# Binding a DsrE/DsrF family protein with a helical minibinder

The site on this intracellular sulfur oxidation DsrE/DsrF family protein poses a mixed chemical problem. One helix exposes nonpolar side chains, while the surface around it offers amides, hydroxyls, backbone groups and an arginine. A binder has to cover the nonpolar surface and still supply partners for any polar groups it takes out of water.

Target sequence: MSTRVLLHAPTPDALERARSNARNLLKDIPDAQIRIIVNAQAVKTCIQGAEDECDTYTYLCPNTLRNQALQAPERFQTLGQGAITALVQLQAENWLYIRA

Starting design, 67 residues: PKKPLREEIMAFMSEEEREAGEDVANAISRIRSRRDLRVFLLQLAGIFRQFNPEFSRFLLRELRELN

In silico complex, binder last:
């Protein structure tokens, strides 16, 4: 199994760090599977900011989208459940958790 | 569940963490098995350990009380 990593970004600063960490991690481990999990204050920044190459593996919390009446552009994935639940469940599926 | 577990959870949350706290409370309310709840609480304590250690300790205490 390849390395599977969750980078959790609940704030705008954490989102910037998560993107940098993801790019660096892929340089070090090119076959890593990375998901940037974005919730809370980072969601609005993520969807209203400039496009980033990491967007294709960035997953947005549906609870945040609903609570803030936001719609995700197509370039993002939306989690099937709230980010906290997803983070717990993915860790049980051997995803490594890193708070950015 | 008569303690207002949701209220206890929310009391640990900063303004930035309010949404996460509500997500936690909602997720817990959907867990039907004691074993699944133990796993959930343990992994959740790990998520909060660095940035909200008081909440993490609360979660570990709740985990003990499930015995």
């Amino acid at each position: 199994m390849s390395t599977r990593v969750l980078l959790h970004a609940p704030t705008p600063d954490a989102l910037e760090r998560a993107r940098s960490n993801a790019r660096n991690l892929l340089k070090d481990i090119p076959d890593a599977q990375i998901r940037i999990i974005v919730n809370a204050q980072a969601v609005k920044t993520c969807i209203q900011g400039a496009e980033d190459e990491c967007d294709t593996y960035t997953y947005l919390c549906p609870n945040t989208l609903r609570n803030q009446a936001l719609q995700a552009p197509e370039r993002f994935q939306t989690l099937g459940q709230g980010a906290i639940t997803a983070l717990v469940q993915l860790q049980a599926e051997n995803w490594l958790y890193i708070r950015a | 569940p008569k303690k207002p577990l949701r209220e206890e959870i929310m009391a640990f949350m900063s303004e930035e963490e309010r949404e996460a706290g509500e997500d936690v409370a909602n997720a817990i309310s959907r867990i039907r098995s004691r074993r699944d709840l133990r796993v959930f609480l343990l992994q959740l304590a790990g998520i909060f350990r660095q940035f909200n250690p008081e909440f993490s300790r609360f979660l570990l205490r709740e985990l003990r009380e499930l015995n």

At the start, the binder's second helix hydrogen-bonds to the target through Glu19 and Asp23, and its third helix lies against target Leu87, Val88, Tyr97 and Arg99. Each step alters the working design, meaning the best variant so far, and is compared with it. All structures and binding effects here come from computation, with none measured in an experiment.

## 1. E16N

E16N leaves predicted affinity about the same. Binder Glu16, on the second helix, only grazes target Thr11 and Gln41, while asparagine rests against Gln41. The negative charge appears dispensable here. The working design keeps Glu16.

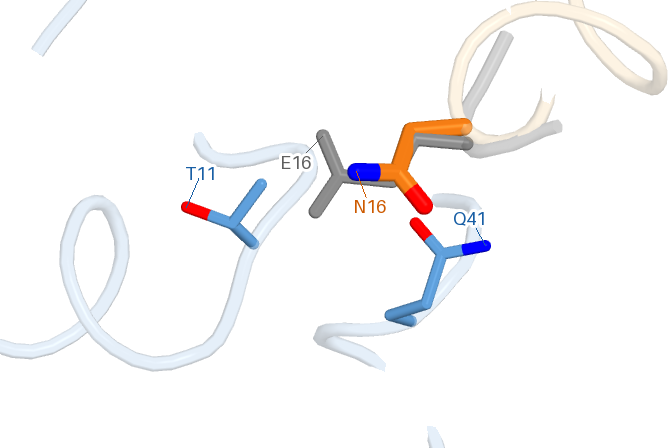
E16N beside target Thr11 and Gln41, with the old side chain in gray, the new one in orange and target residues in blue. Only one of the repeated predictions is pictured each time, with dashes for its possible hydrogen bonds; the text goes by what most predictions agree on, which may be fewer bonds.

## 2. L44F

L44F is inferior by the score. Binder Leu44, on the third helix, sits against target Val88, and the phenylalanine variant cannot be placed with confidence. The ring may be too bulky for the space between the helices, and the change is dropped.

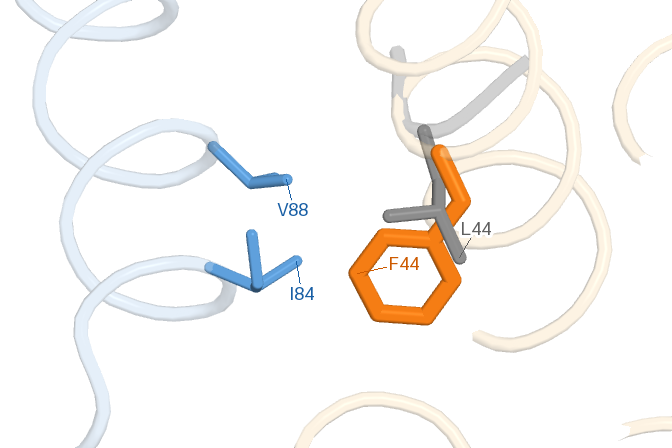
L44F with target Ile84 and Val88.

## 3. E15H and E16R

With E15H and E16R together, the design is less likely to bind, by the model. Both binder glutamates brush target Gln41, and Glu16 also Thr11. The variant has no reliable pose. Removing two acids and adding a positive charge may be unfavorable, but neither change can be blamed alone, and neither is kept.

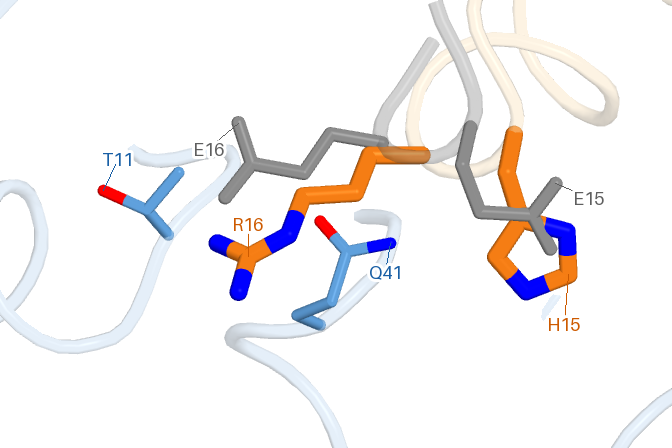
E15H and E16R with target Thr11 and Gln41.

## 4. E19L

E19L lowers predicted affinity. Binder Glu19 hydrogen-bonds to target Thr64, Asn67 and the backbone of Ala40. A leucine side chain can make none of these bonds, which plausibly explains why the variant's placement becomes uncertain. Glu19 stays.

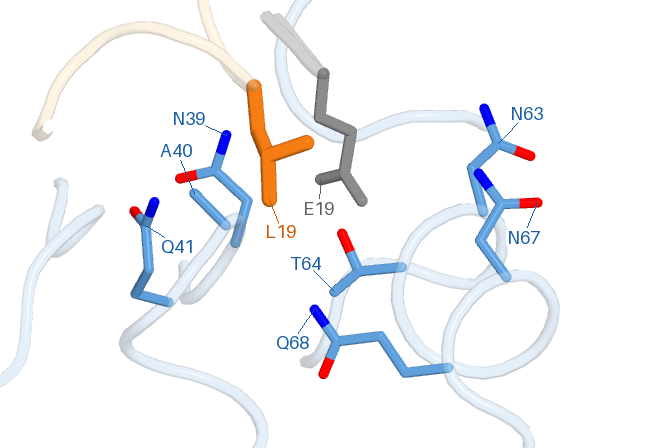
E19L among target residues including Ala40, Asn63, Thr64 and Asn67.

## 5. F51L

F51L is inferior by the score and is set aside. Binder Phe51 lies against target Arg99, whereas leucine yields no dependable complex. An aromatic face can attract arginine's flat, positive group, and losing that attraction may account for the result.

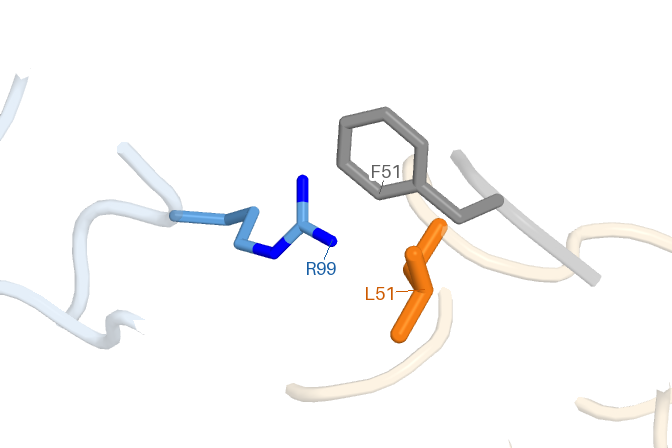
F51L beside target Arg99.

## 6. E16L

With E16L, predicted affinity is lower, and the pose is uncertain. The faint contacts of binder Glu16 with target Thr11 and Gln41 do not explain the loss. Since asparagine is tolerated, this edge position may prefer a side chain that is comfortable in water. Glu16 remains.

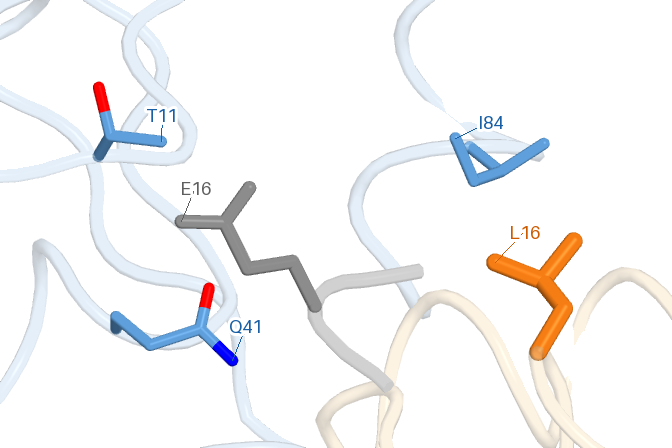
E16L, laid onto the earlier design's pose, with target Thr11, Gln41 and Ile84.

## 7. F40V

F40V makes the design less likely to bind, by the model. Binder Phe40 covers target Val88, and the valine variant finds no convincing placement. Valine is shorter and less suited to a helix, and either property could contribute. Phe40 is retained.

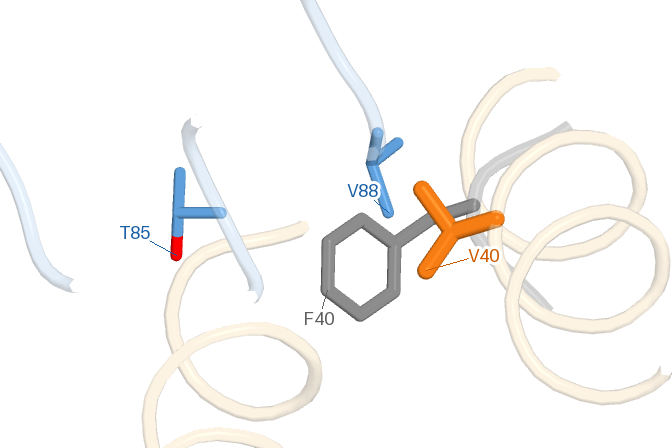
F40V with target Thr85 and Val88.

## 8. Q43L

Q43L is far superior by the score. Binder Gln43 contacts target Val88, while leucine also reaches Gln91 and Ala92, a turn further along the same helix. Replacing an amide with hydrocarbon may make this surface easier to bury. Leu43 enters the working design.

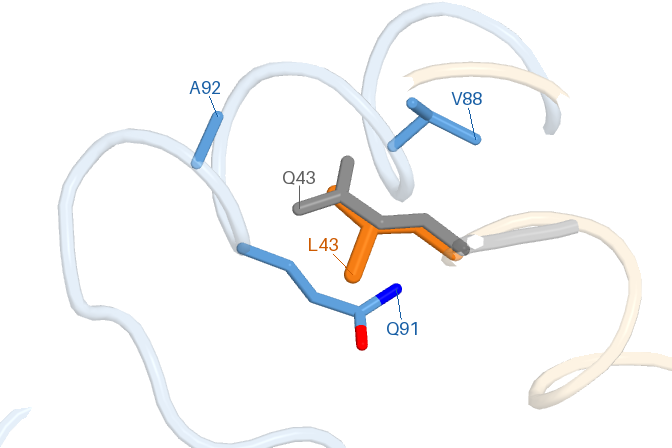
Q43L with target Val88, Gln91 and Ala92.

## 9. L44A

With L44A, predicted affinity is much higher, and the change is carried forward. Alanine retains only a trace of the contact that binder Leu44 makes with target Val88, but contacts shift elsewhere. Binder Asp23 leaves target Asn63, settles against Gly82 and hydrogen-bonds to the backbone of Ala83 and Ile84.

Those last two residues begin a target helix, where free backbone NH groups typically suit a carboxylate. The smaller side chain probably lets the binder reseat so that Asp23 can reach them.

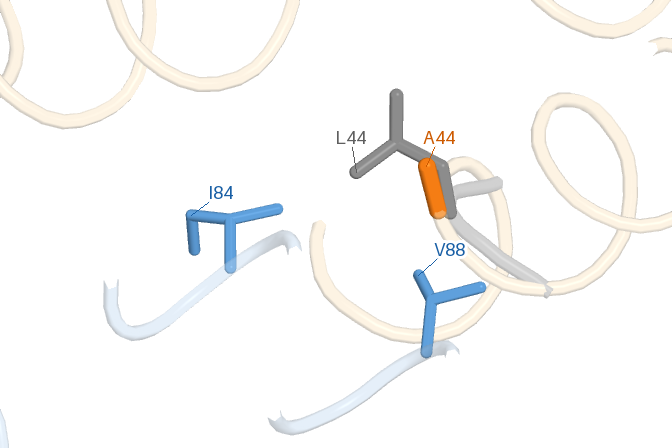
L44A with target Ile84 and Val88.

## 10. F40Y

F40Y is about level by the score. Binder Phe40 rests on target Val88, but tyrosine meets Ile98 in a different pose. The tie therefore says little about whether the added hydroxyl fits the original arrangement. The working design keeps Phe40.

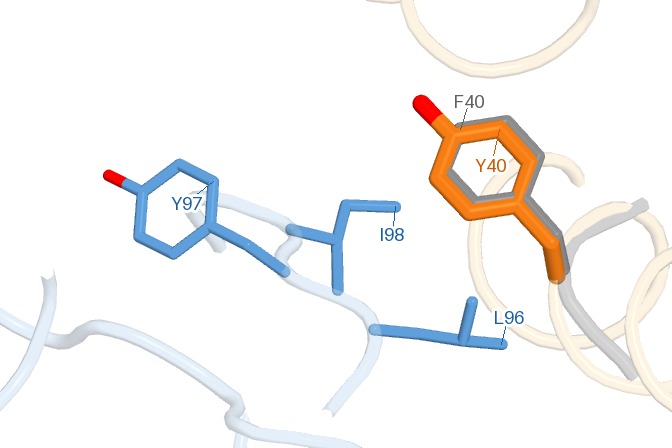
F40Y, with the old binder laid onto the new pose, beside target Leu96, Tyr97 and Ile98.

## 11. L5T and F51D

Together, L5T and F51D make the design more likely to bind, by the model. Binder position 5, in a loop, has no persistent target contact before or after. Binder Asp51 replaces the ring's contact with target Arg99 by a salt bridge. That charge pairing is the likelier cause, although no variant isolates it. Both changes join the working design.

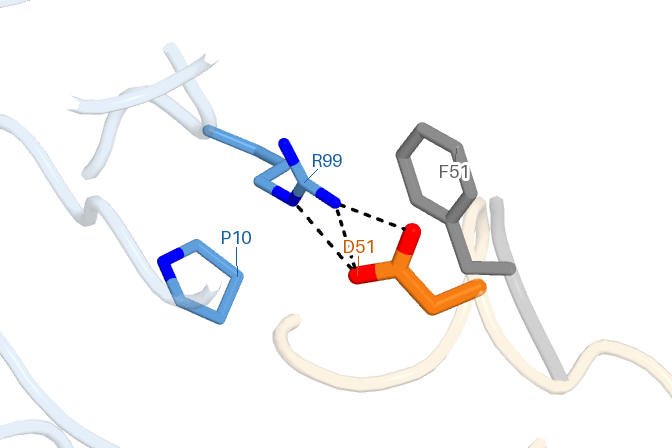
F51D beside target Arg99.

## 12. V24Y and D51V

The pair V24Y and D51V is far inferior by the score. In the working design, binder Val24 contacts target Ile84 and Asp51 pairs with Arg99. In the variant's altered pose, binder Tyr24 meets target Ile98 and hydrogen-bonds to the Arg99 backbone, while binder Val51 only skims target Arg17. Crowding by the ring, loss of the salt bridge or both could be responsible. Neither change is kept.

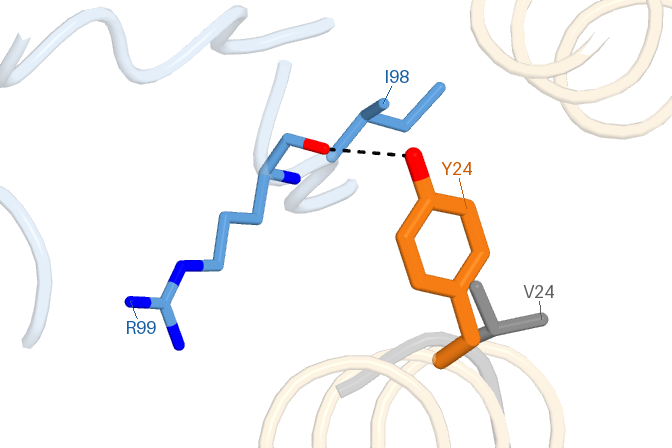
V24Y, with the old binder laid onto the new pose, beside target Ile98 and Arg99.

## 13. E19H

E19H gives much lower predicted affinity. Binder Glu19 now lies against target Asn63 and Thr64, hydrogen-bonding to Asn67 and to both the side chain and backbone of Thr64. Histidine holds only Asn67, and binder Leu43 also loses target Ala92. Like leucine, histidine seems unable to reproduce the carboxylate's network, so Glu19 stays.

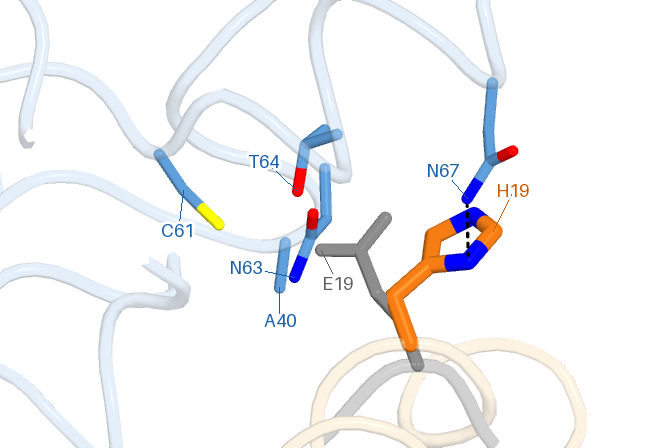
E19H among target residues including Asn63, Thr64 and Asn67.

## 14. A44Y

With A44Y, the design is far less likely to bind, by the model. Binder Ala44 just reaches target Val88, whereas tyrosine lies on Ile98 in a rearranged complex. Together with the leucine and phenylalanine variants, this suggests that bulk here obstructs close seating. Ala44 is retained.

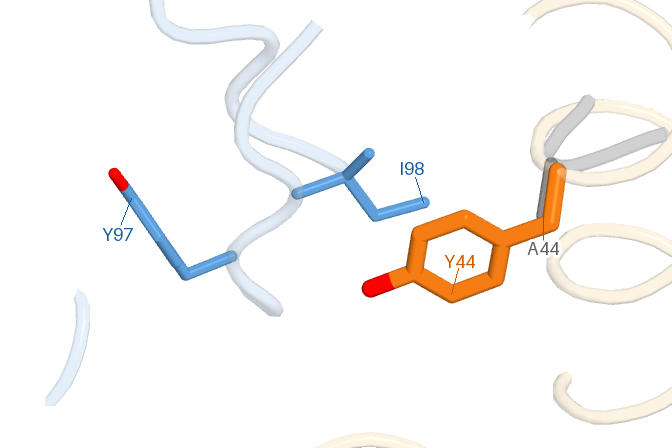
A44Y, with the old binder laid onto the new pose, beside target Tyr97 and Ile98.

## 15. F48H

F48H is inferior by the score. Binder Phe48 leans on target Ile84, while histidine makes no lasting target contact and the pose shifts. The smaller, more polar ring is probably a poorer partner for isoleucine. Phe48 stays.

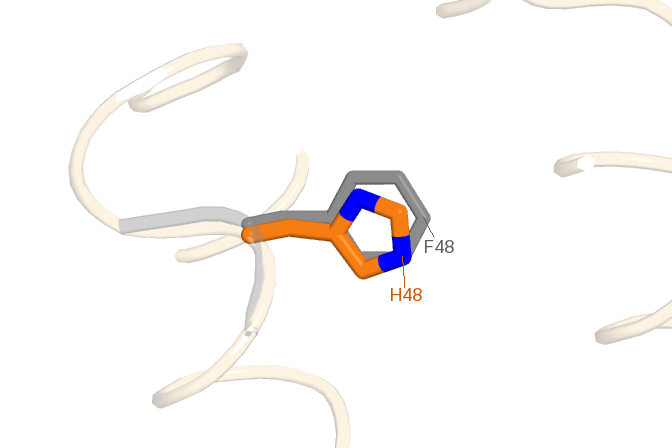
F48H, with the old binder laid onto the new pose and no target residue near enough to draw.

## 16. L43A

After L43A, predicted affinity is essentially unchanged. Binder Ala43 keeps target Val88 but gives up Gln91 and Ala92. Those contacts thus appear dispensable in this background, and the gain in step 8 may owe something to removing glutamine. The working design keeps Leu43.

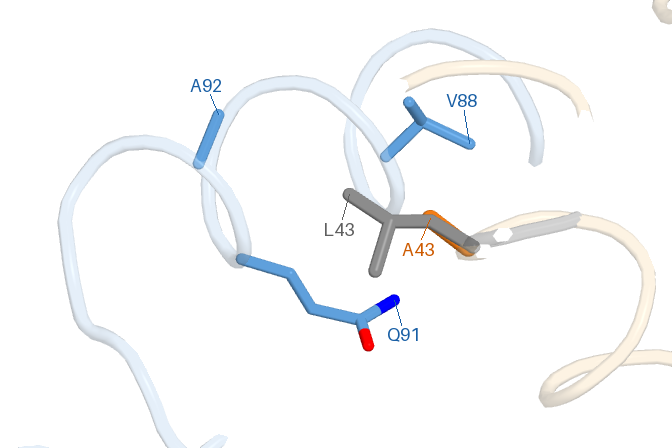
L43A with target Val88, Gln91 and Ala92.

## 17. L43H

L43H leaves the design about as likely to bind, by the model. Binder His43 contacts target Val88 and Gln91 but lacks leucine's contact with Ala92. Because this polar ring is tolerated, polarity alone is an incomplete explanation for glutamine's earlier showing, and the contacts do not settle the matter. Leu43 remains.

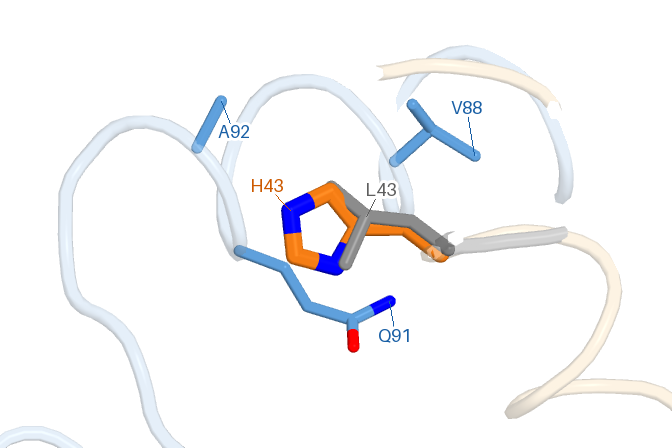
L43H with target Val88, Gln91 and Ala92.

## The resulting design

The best design overall is that of step 11, carrying L5T, Q43L, L44A and F51D. It is far superior to the start by the score, and its interface is predicted with confidence.

Final sequence: PKKPTREEIMAFMSEEEREAGEDVANAISRIRSRRDLRVFLLLAAGIFRQDNPEFSRFLLRELRELN

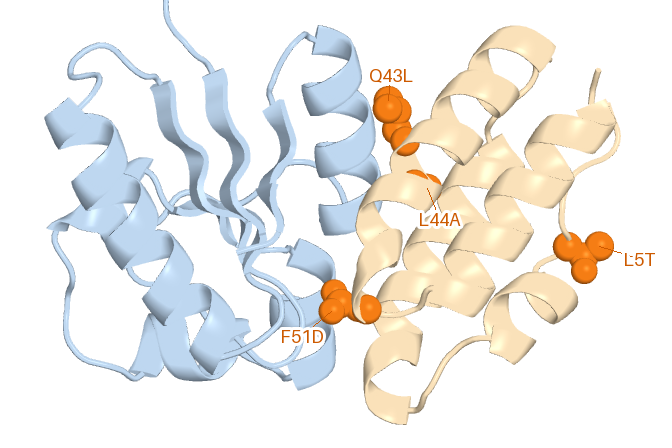
The final complex, with the target in pale blue, the binder in pale orange and side chains that differ from the start as orange spheres.

## What this target wants from a binder

The predictions favor acidic anchors around a nonpolar center. Binder Glu19 bonds to target Thr64 and Asn67, binder Asp23 caps the target helix at Ala83 to Thr85, and binder Asp51 pairs with target Arg99. The evidence is most direct for Glu19, since Asp23 is never varied and Asp51 is gained or lost only alongside another change.

In the center, the favored design covers target Ile84 with binder Ala20, Val24, Ile47 and Phe48, and target Val88 with binder Phe40 and Leu43. Binder Ile47 also reaches target Leu87 and Tyr97. Binder position 44 does best when small, position 43 accepts leucine, alanine or histidine, and position 16 accepts glutamate or asparagine.

On the binder, the predictions argue against aromatic bulk at 44, replacing the carboxylate at 19, valine at 40, histidine at 48, glutamine at 43, and leucine at 16 or 51.